The target is a DUF2804 domain-containing protein from Vibrio: SLKNNNLVSFDLTPSLRPQPQSLPLMLSTPTGYSGWTYTQKHNALTVTGNLFILGEEQDLSQVAAGYDFSAGYMRRETSWRWASINHKDGDKSLGLNLAAGVNETGFCENVLWVDGERHLLNPVQFQFSRQNPRTDWRITSEDGCVDLVFEPINQRSEKKNFWFLKSNFRQYIGHFSGFVVDGNGSKHELDGVVGLTEDHYAKW

The starting antibody Fv, with its heavy chain (HC) and light chain (LC) each numbered sequentially, is: VH: EVQLVESGGGLVQPGGSLRLSCAASGFTIDNVRMHWVRQAPGKGLEWVAYINAGFEVIYYADSVKGRFTISADTSKNTAYLQMNSLRAEDTAVYYCARLDLGIYLRLSDYWGQGTLVTVSS VL: DIQMTQSPSSLSASVGDRVTITCRASQSVYRRLAWYQQKPGKAPKLLIYSASTLQSGVPSRFSGSRSGTDFTLTISSLQPEDFATYYCQQYLIKPYTFGQGTKVEIK

Predicted structure:
């Protein structure tokens, strides 16, 4: 294995730029009797600057990135499943954010960005084995506009269990294949597109 | 250089067991997918199973599920296929393979030369 | 399980001919389709993955295409070393499945 002290470096700080007129998802949701959480997410952003991995400069023109920001008062117990894609192929980009769990608004966190244009999606279901979460996941919507297979290939996990706090965080990197239909009715096929999923539970 | 060498094939009676080995060299098997693919005499290819040892993921074809067990010993850089309750229809040449199929770093495919398993009374 | 149906099961052709082999999936596999070549007594060799992407070291006379659930392997000008059996394989949903094969023979 390689030592990681020089794995990633840069001379110019990478920065994220939305395409013109691209809009993030912005959402405030209740998180208990008197708590609220603000969430802002934007996927498939352009990356500027430079990046070196093991001394090799990466071609950022084919890199897409995203951010996920939250602020506010969290519920004492939270549970969600999440999927995120930031994909670029030439001049075309596709961003995807899908979530299921506690959702107390008419808007869910399900959003597709096609070349920066935001399209809201209907609720989805995550079908996976919590006992064997490294096997394939299926993500579908009732309206048939989302039908994805996610094949995990690596993971990051964290489990903390104190007398006042439980946290079980499992995040997977893998490949999405299938399709998503945008708000204009256009079908966007995915073929082994790299992205993330997460199965998270926290109680404090 | 990458090499895959299968061993453990042979003649066995129905209901018997065999363990196939796939010794790998030129790469480590712990973060790649190692496949078993079989071919009955005069017939086509049939996918049997794969293992990703480092990620601890295993899949089987329906025809062998419950009877075959794929495993890996990363310290010996070897994948295994334990075949139990063998039937005549399991008679085939068994290939091990490292197949990327566009999943990882676009690795070349590598195959062993195969090992023959014959199941007959 | 997803069934893969190849046609024809065999064909005869001459050196220099354009050869087309088709493979139909019983349900959509998107572009998660591979093509393999196998010569007698040898292990298979991957030619194409993702329906149309040529594996490294494979001659450019080989190409793949997709129309819905129908996939095509084309050899633009058949060479003596191309006489073999060809298999398609879907790798979207486990278990992965192969077509039954297409044998390409000398006319």
């Amino acid at each position: 294995s390689l030592k990681n002290n020089n794995l990633v470096s840069f001379d110019l700080t990478p920065s994220l730029r939305p395409q013109p007129q691209s809009l993030p998802l912005m959402l405030s949701t209740p998180t208990g009797y008197s708590g609220w959480t603000y969430t802002q997410k934007h996927n498939a952003l352009t990356v500027t600057g430079n990046l070196f991995i093991l001394g090799e400069e990466q071609d950022l023109s084919q890199v897409a990135a995203g951010y996920d920001f939250s602020a506010g008062y969290m519920r004492r117990e939270t549970s969600w499943r999440w999927a995120s894609i930031n994909h670029k192929d030439g001049d075309k980009s596709l961003g995807l954010n899908l979530a299921a769990g506690v959702n107390e608004t008419g808007f869910c966190e399900n959003v597709l960005w096609v070349d920066g244009e935001r399209h809201l999606l209907n609720p989805v279901q995550f079908q996976f084995s919590r006992q064997n979460p490294r096997t394939d996941w299926r993500i579908t919507s009732e309206d048939g506009c989302v039908d994805l297979v996610f094949e995990p290939i690596n993971q990051r996990s964290e489990k903390k269990n104190f007398w006042f706090l439980k946290s079980n965080f499992r995040q997977y990197i893998g490949h999405f294949s299938g399709f998503v239909v945008d708000g204009n009715g256009s079908k966007h096929e995915l073929d082994g597109v790299v992205g993330l999923t997460e199965d998270h539970y926290a109680k404090w | 250089e990458v090499q895959l060498v299968e061993s453990g094939g042979g003649l066995v009676q129905p209901g018997g067991s065999l363990r196939l080995s796939c010794a790998a060299s030129g790469f480590t098997i712990d973060n790649v997918r190692m496949h078993w693919v079989r071919q009955a005499p005069g017939k086509g290819l049939e996918w049997v199973a794969y293992i990703n040892a480092g990620f601890e993921v295993i899949y089987y074809a329906d025809s062998v599920k419950g009877r075959f067990t794929i495993s890996a010993d990363t310290s010996k850089n070897t994948a295994y296929l334990q075949m139990n309750s063998l039937r005549a229809e399991d008679t085939a040449v068994y290939y091990c393979a490292r197949l990327d199929l566009g999943i990882y770093l676009r690795l070349s495919d590598y195959w062993g030369q195969g090992t023959l398993v014959t199941v007959s009374s | 399980d997803i069934q893969m149906t190849q046609s024809p099961s065999s064909l005869s052709a001459s050196v220099g001919d354009r050869v087309t082999i088709t493979c139909r999936a019983s349900q959509s596999v998107y572009r998660r389709l591979a093509w393999y070549q196998q010569k007698p007594g040898k292990a298979p060799k991957l030619l194409i993955y993702s329906a149309s992407t040529l594996q490294s070291g494979v001659p450019s006379r080989f190409s793949g295409s997709r129309s819905g659930t129908d996939f095509t392997l084309t050899i633009s000008s058949l060479q003596p070393e191309d006489f073999a059996t060809y298999y398609c394989q879907q790798y979207l949903i486990k278990p992965y499945t192969f077509g039954q094969g297409t044998k390409v023979e000398i006319k």

All structures and binding effects described here are computed predictions, not experimental measurements.

LC S50D is predicted to be unfavorable for binding relative to the starting design, which serves as the reference. The substitution replaces a small, neutral hydroxyl side chain in CDR-L2 with a negatively charged one. Neither design has a reliable pose on the target, so the loss cannot be traced to a contact.

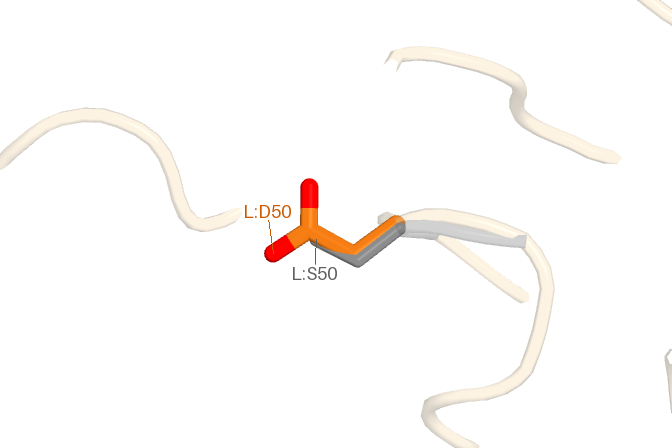
LC S50D with the reference superposed on the variant's pose, old side chain gray and new orange; target residues, blue in these close-ups, are too distant to appear. In every panel, a dashed line is a polar contact in that particular model; some don't hold up in repeat predictions, and the text doesn't count them.

HC V57S is evaluated next and is expected to bind more weakly than the reference. Serine trades a branched, nonpolar side chain in CDR-H2 for a smaller, polar one. The pose remains uncertain, leaving open whether size or polarity matters.

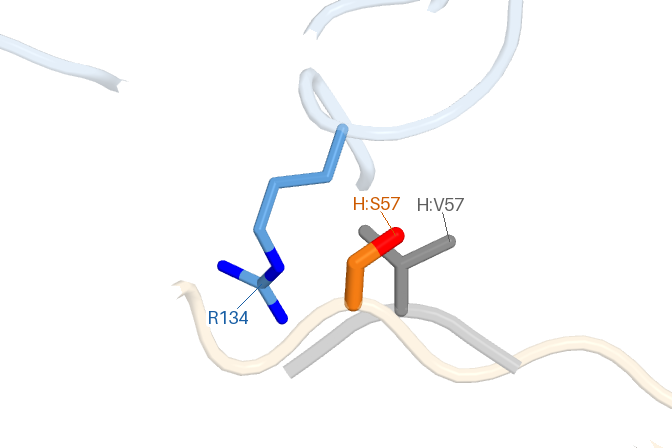
HC V57S, shown with target R134.

Following LC S50P, the binder is predicted to hold the target less tightly. Proline removes the hydroxyl and the backbone NH and restricts the conformation of CDR-L2. Since aspartate also fares worse, serine may suit this loop, although no dependable contacts show why.

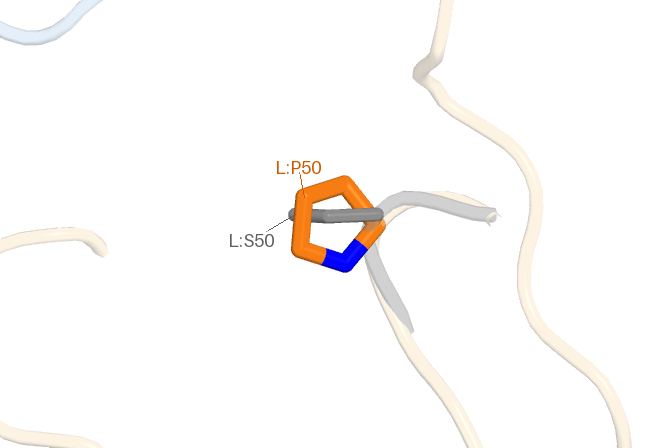
LC S50P with the reference superposed on the variant's pose; no target residue is within drawing range.

The HC F55Y variant is a weaker predicted binder than the reference. It adds a hydroxyl to an aromatic ring in CDR-H2. Burying that group without a partner would be costly, but the placement of the ring is too uncertain to confirm this explanation.

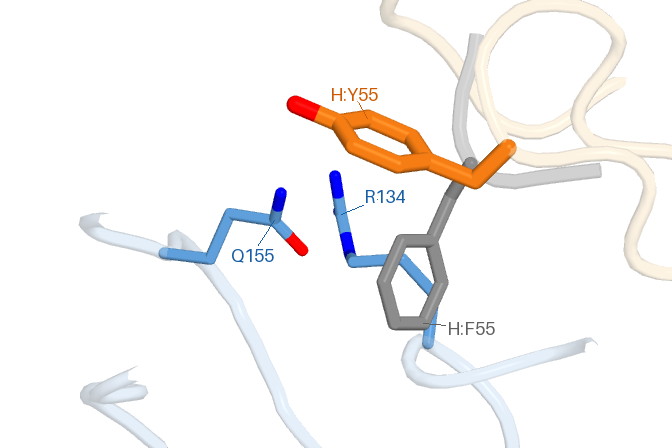
HC F55Y near target R134 and Q155, with the reference superposed on the variant's pose.

HC Y59F is computed to be unfavorable for binding. This CDR-H2 substitution keeps the ring and removes its ability to hydrogen bond through a hydroxyl. No binding mode is resolved before or after, so a lost partner cannot be identified.

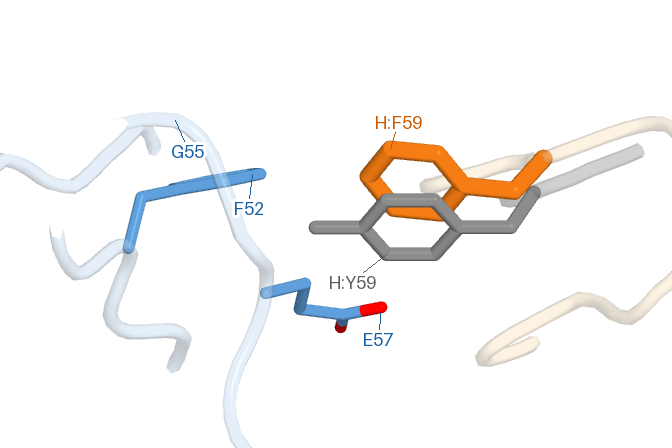
HC Y59F near target F52, G55 and E57, with the reference superposed on the variant's pose.

Evaluation of LC K94A predicts weaker binding than for the reference. Alanine removes a long, positively charged side chain from CDR-L3. The charge could help against acidic target residues, though neither design docks reliably enough to show this.

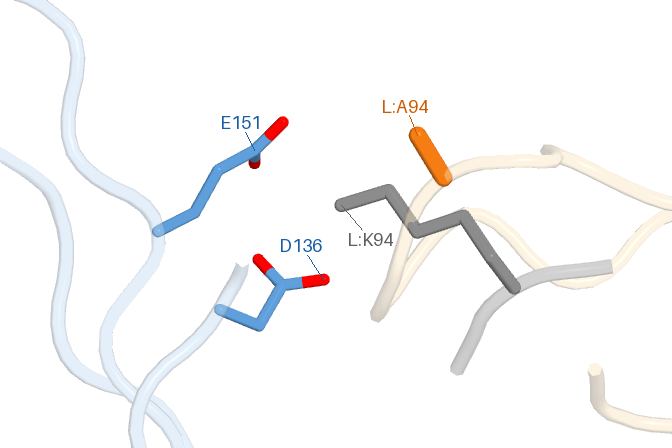
LC K94A, shown with target D136 and E151.

After LC Y96F, the binder is expected to bind less tightly. The CDR-L3 ring stays while its hydroxyl goes, which suggests a role for the polar group. The pose is again too doubtful to assign one.

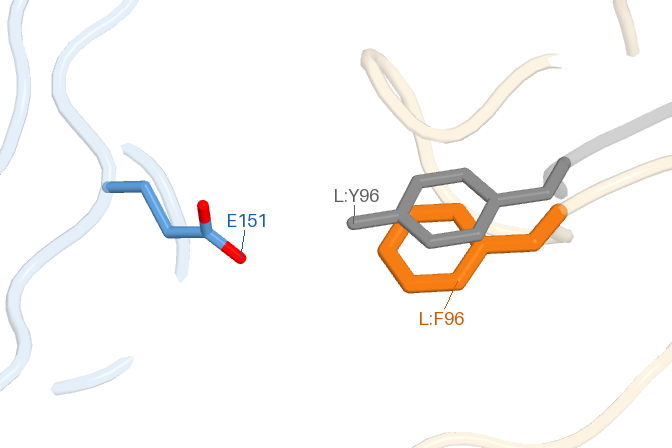
LC Y96F, shown with target E151.

The LC Y30L variant is modelled as a weaker binder than the reference. Leucine replaces a flat aromatic side chain in CDR-L1 with a shorter, branched one. Without a settled pose, the effects of losing the ring and the hydroxyl cannot be separated.

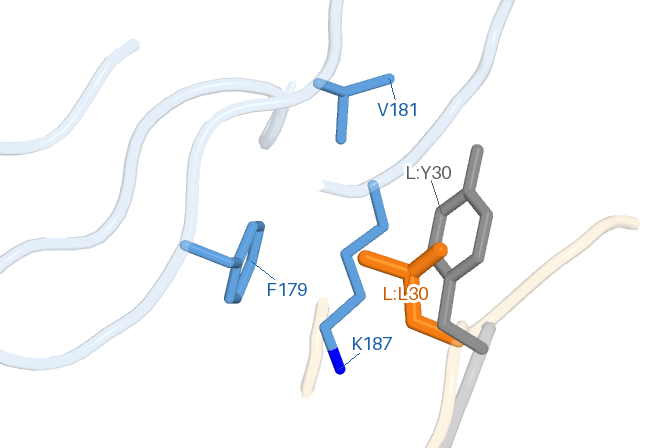
LC Y30L near target F179, V181 and K187, with the reference superposed on the variant's pose.

LC K94S is unfavorable for predicted binding. Serine keeps this CDR-L3 position polar but lacks the reach and charge of lysine. Alanine lacks both as well, so either property may matter, an inference made without reliable contacts.

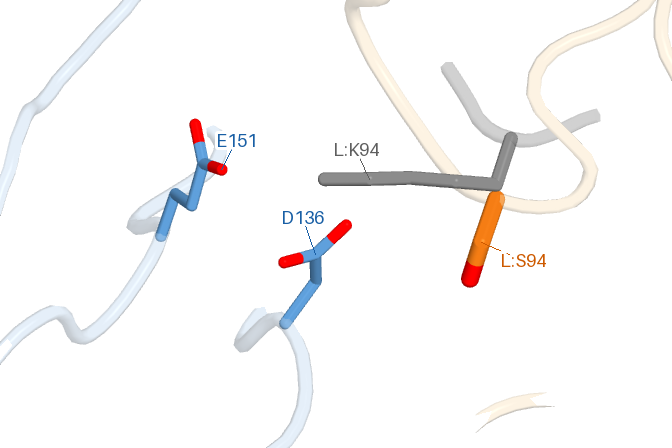
LC K94S, shown with target D136 and E151.

HC Y59N, on evaluation, is expected to bind more weakly than the reference. Asparagine offers hydrogen bonding without a ring, whereas phenylalanine offers the reverse. This CDR-H2 position may need both features of tyrosine, although the binding mode is still unresolved.

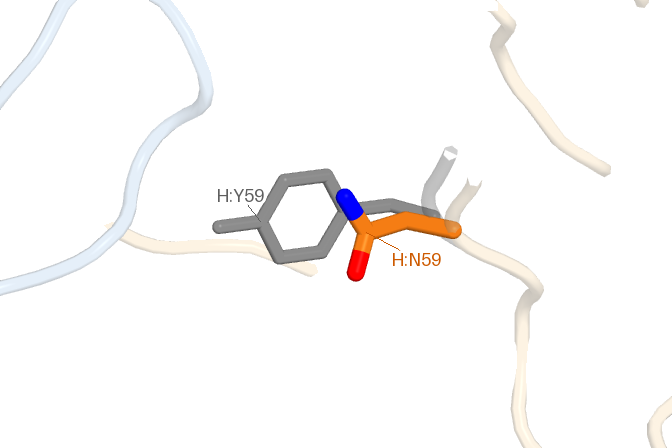
HC Y59N with the reference superposed on the variant's pose; no target residue lies near enough to be shown.

Following LC Y30W, the binder is predicted to bind less tightly. Tryptophan keeps CDR-L1 aromatic here but enlarges the side chain. Together with the leucine result, this suggests a preference for a ring of tyrosine's size, which the uncertain poses cannot confirm.

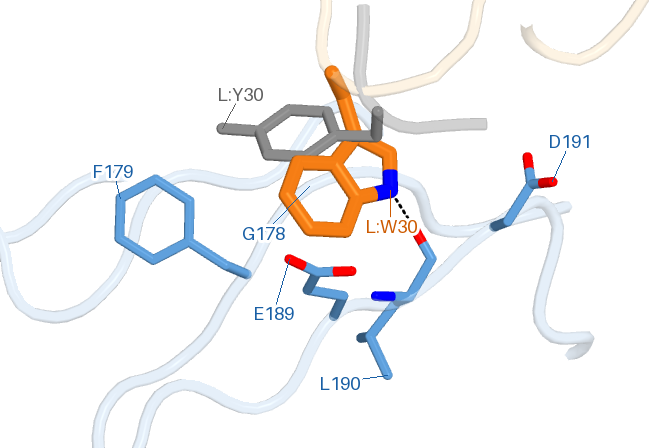
LC Y30W, shown with target G178, F179, E189, L190 and D191.

The HC I58F variant is a far stronger predicted binder and becomes the reference. A branched aliphatic side chain in CDR-H2 gives way to an aromatic ring, and the complex now has an interpretable pose. HC F58 itself makes no consistent contact with the target, so direct binding does not explain the gain. It may instead shape the loop that presents its neighbors.

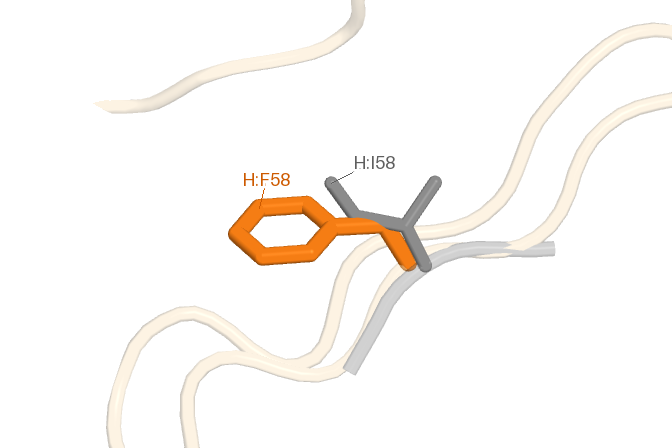
HC I58F, with no target residue close enough to be drawn.

HC V57A, added to HC I58F, is predicted to be favorable for binding and is carried into the reference. In CDR-H2, valine packs against target R134, whereas alanine only grazes it. HC Y59 also loses its packing on target T135 and its hydrogen bond to the backbone of target D136, so the contacts do not account for the improvement. A small, nonpolar residue may suit the loop, which would fit the poorer result with serine, though that variant lacks HC F58.

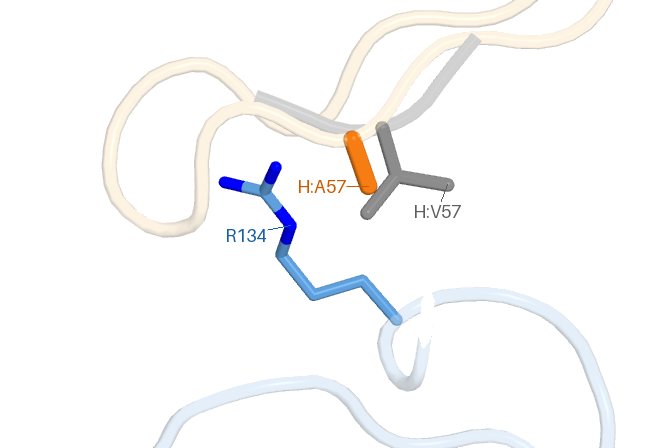
HC V57A, shown with target R134.

LC Y30F is evaluated on this background and is expected to bind more strongly, becoming the new reference. In CDR-L1, tyrosine hydrogen bonds to target D147 and lies against target S177, G178 and F179. Phenylalanine keeps that packing and rests on D147 without the hydrogen bond, while HC Y59 regains contact with target T135. The site appears to value a six-membered ring more than the hydroxyl. This fits the losses with leucine and tryptophan, although both are tested only in the starting design.

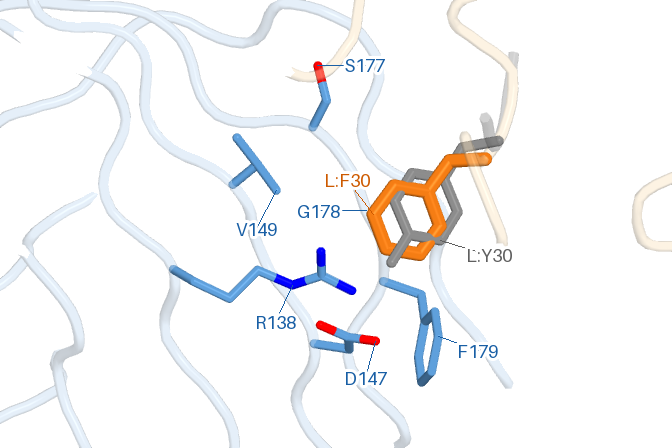
LC Y30F, shown with target R138, D147, V149, S177, G178 and F179.

Following LC T53N, the binder is predicted to bind about as tightly as the reference, and the substitution is not retained. Neither threonine nor asparagine at this CDR-L2 position holds a persistent contact with the target, which plausibly explains why exchanging one polar side chain for another matters little.

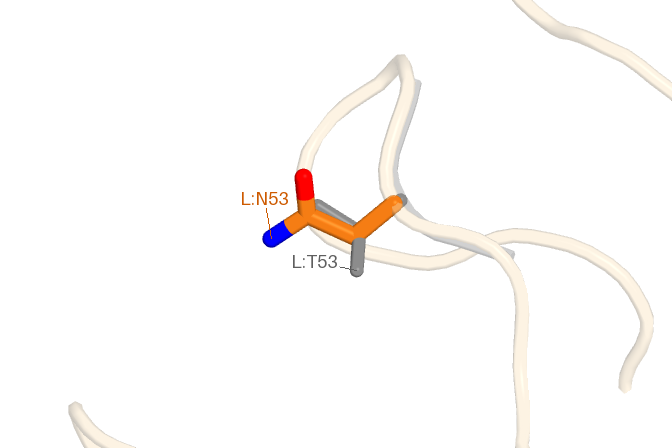
LC T53N, with no target residue in drawing range.

The best design combines HC I58F, HC V57A and LC Y30F. Its predicted binding is far better than that of the starting design, and its interface is modelled with moderate confidence. Its sequence is: VH: EVQLVESGGGLVQPGGSLRLSCAASGFTIDNVRMHWVRQAPGKGLEWVAYINAGFEAFYYADSVKGRFTISADTSKNTAYLQMNSLRAEDTAVYYCARLDLGIYLRLSDYWGQGTLVTVSS VL: DIQMTQSPSSLSASVGDRVTITCRASQSVFRRLAWYQQKPGKAPKLLIYSASTLQSGVPSRFSGSRSGTDFTLTISSLQPEDFATYYCQQYLIKPYTFGQGTKVEIK

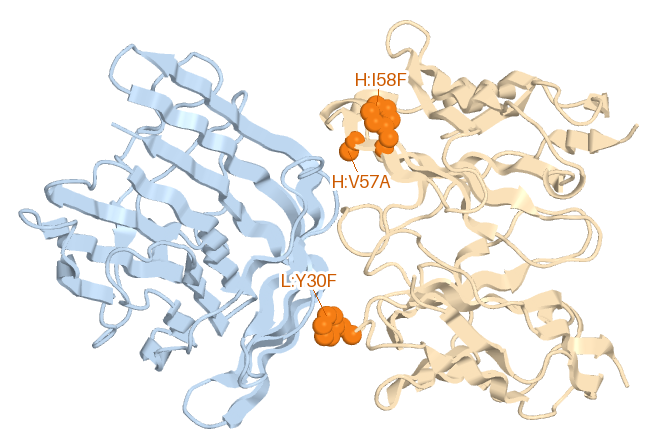
The final complex, with the target pale blue, the binder pale orange and the side chains that differ from the start as orange spheres.

On this target, the predictions favor aromatic packing combined with basic and polar side chains that meet exposed carboxylates. HC F55 lies against target R134, the P152 to Q155 stretch and Y172, while LC F30 covers target D147 and S177 to F179. Phenylalanine is the preferred residue among those tested at both positions. HC A57 and Y59 rest on target R134 and T135, and LC L92 and I93 supply aliphatic packing on target V149. HC F58 gives the largest predicted gain, apparently indirectly.

Target E151 forms salt bridges with HC R33 and LC K94 and a hydrogen bond with LC Y96, and LC K94 also pairs with target D136. Target E189 pairs with LC R31 and framework R66, while target D191 pairs with LC R32 and hydrogen bonds to LC S50. HC N52 and the HC E56 backbone add hydrogen bonds to the target I153 backbone and R134, respectively.

These contacts suggest, in hindsight, why the predictions disfavor removing the LC K94 charge or the LC Y96 hydroxyl, and why LC 50, beside acidic target D191, prefers serine to aspartate or proline. They also weigh against tyrosine at HC 55, serine at HC 57, phenylalanine or asparagine at HC 59, and leucine or tryptophan at LC 30. All of these losses come from a background with an uncertain pose, so they are tentative guides to the final interface.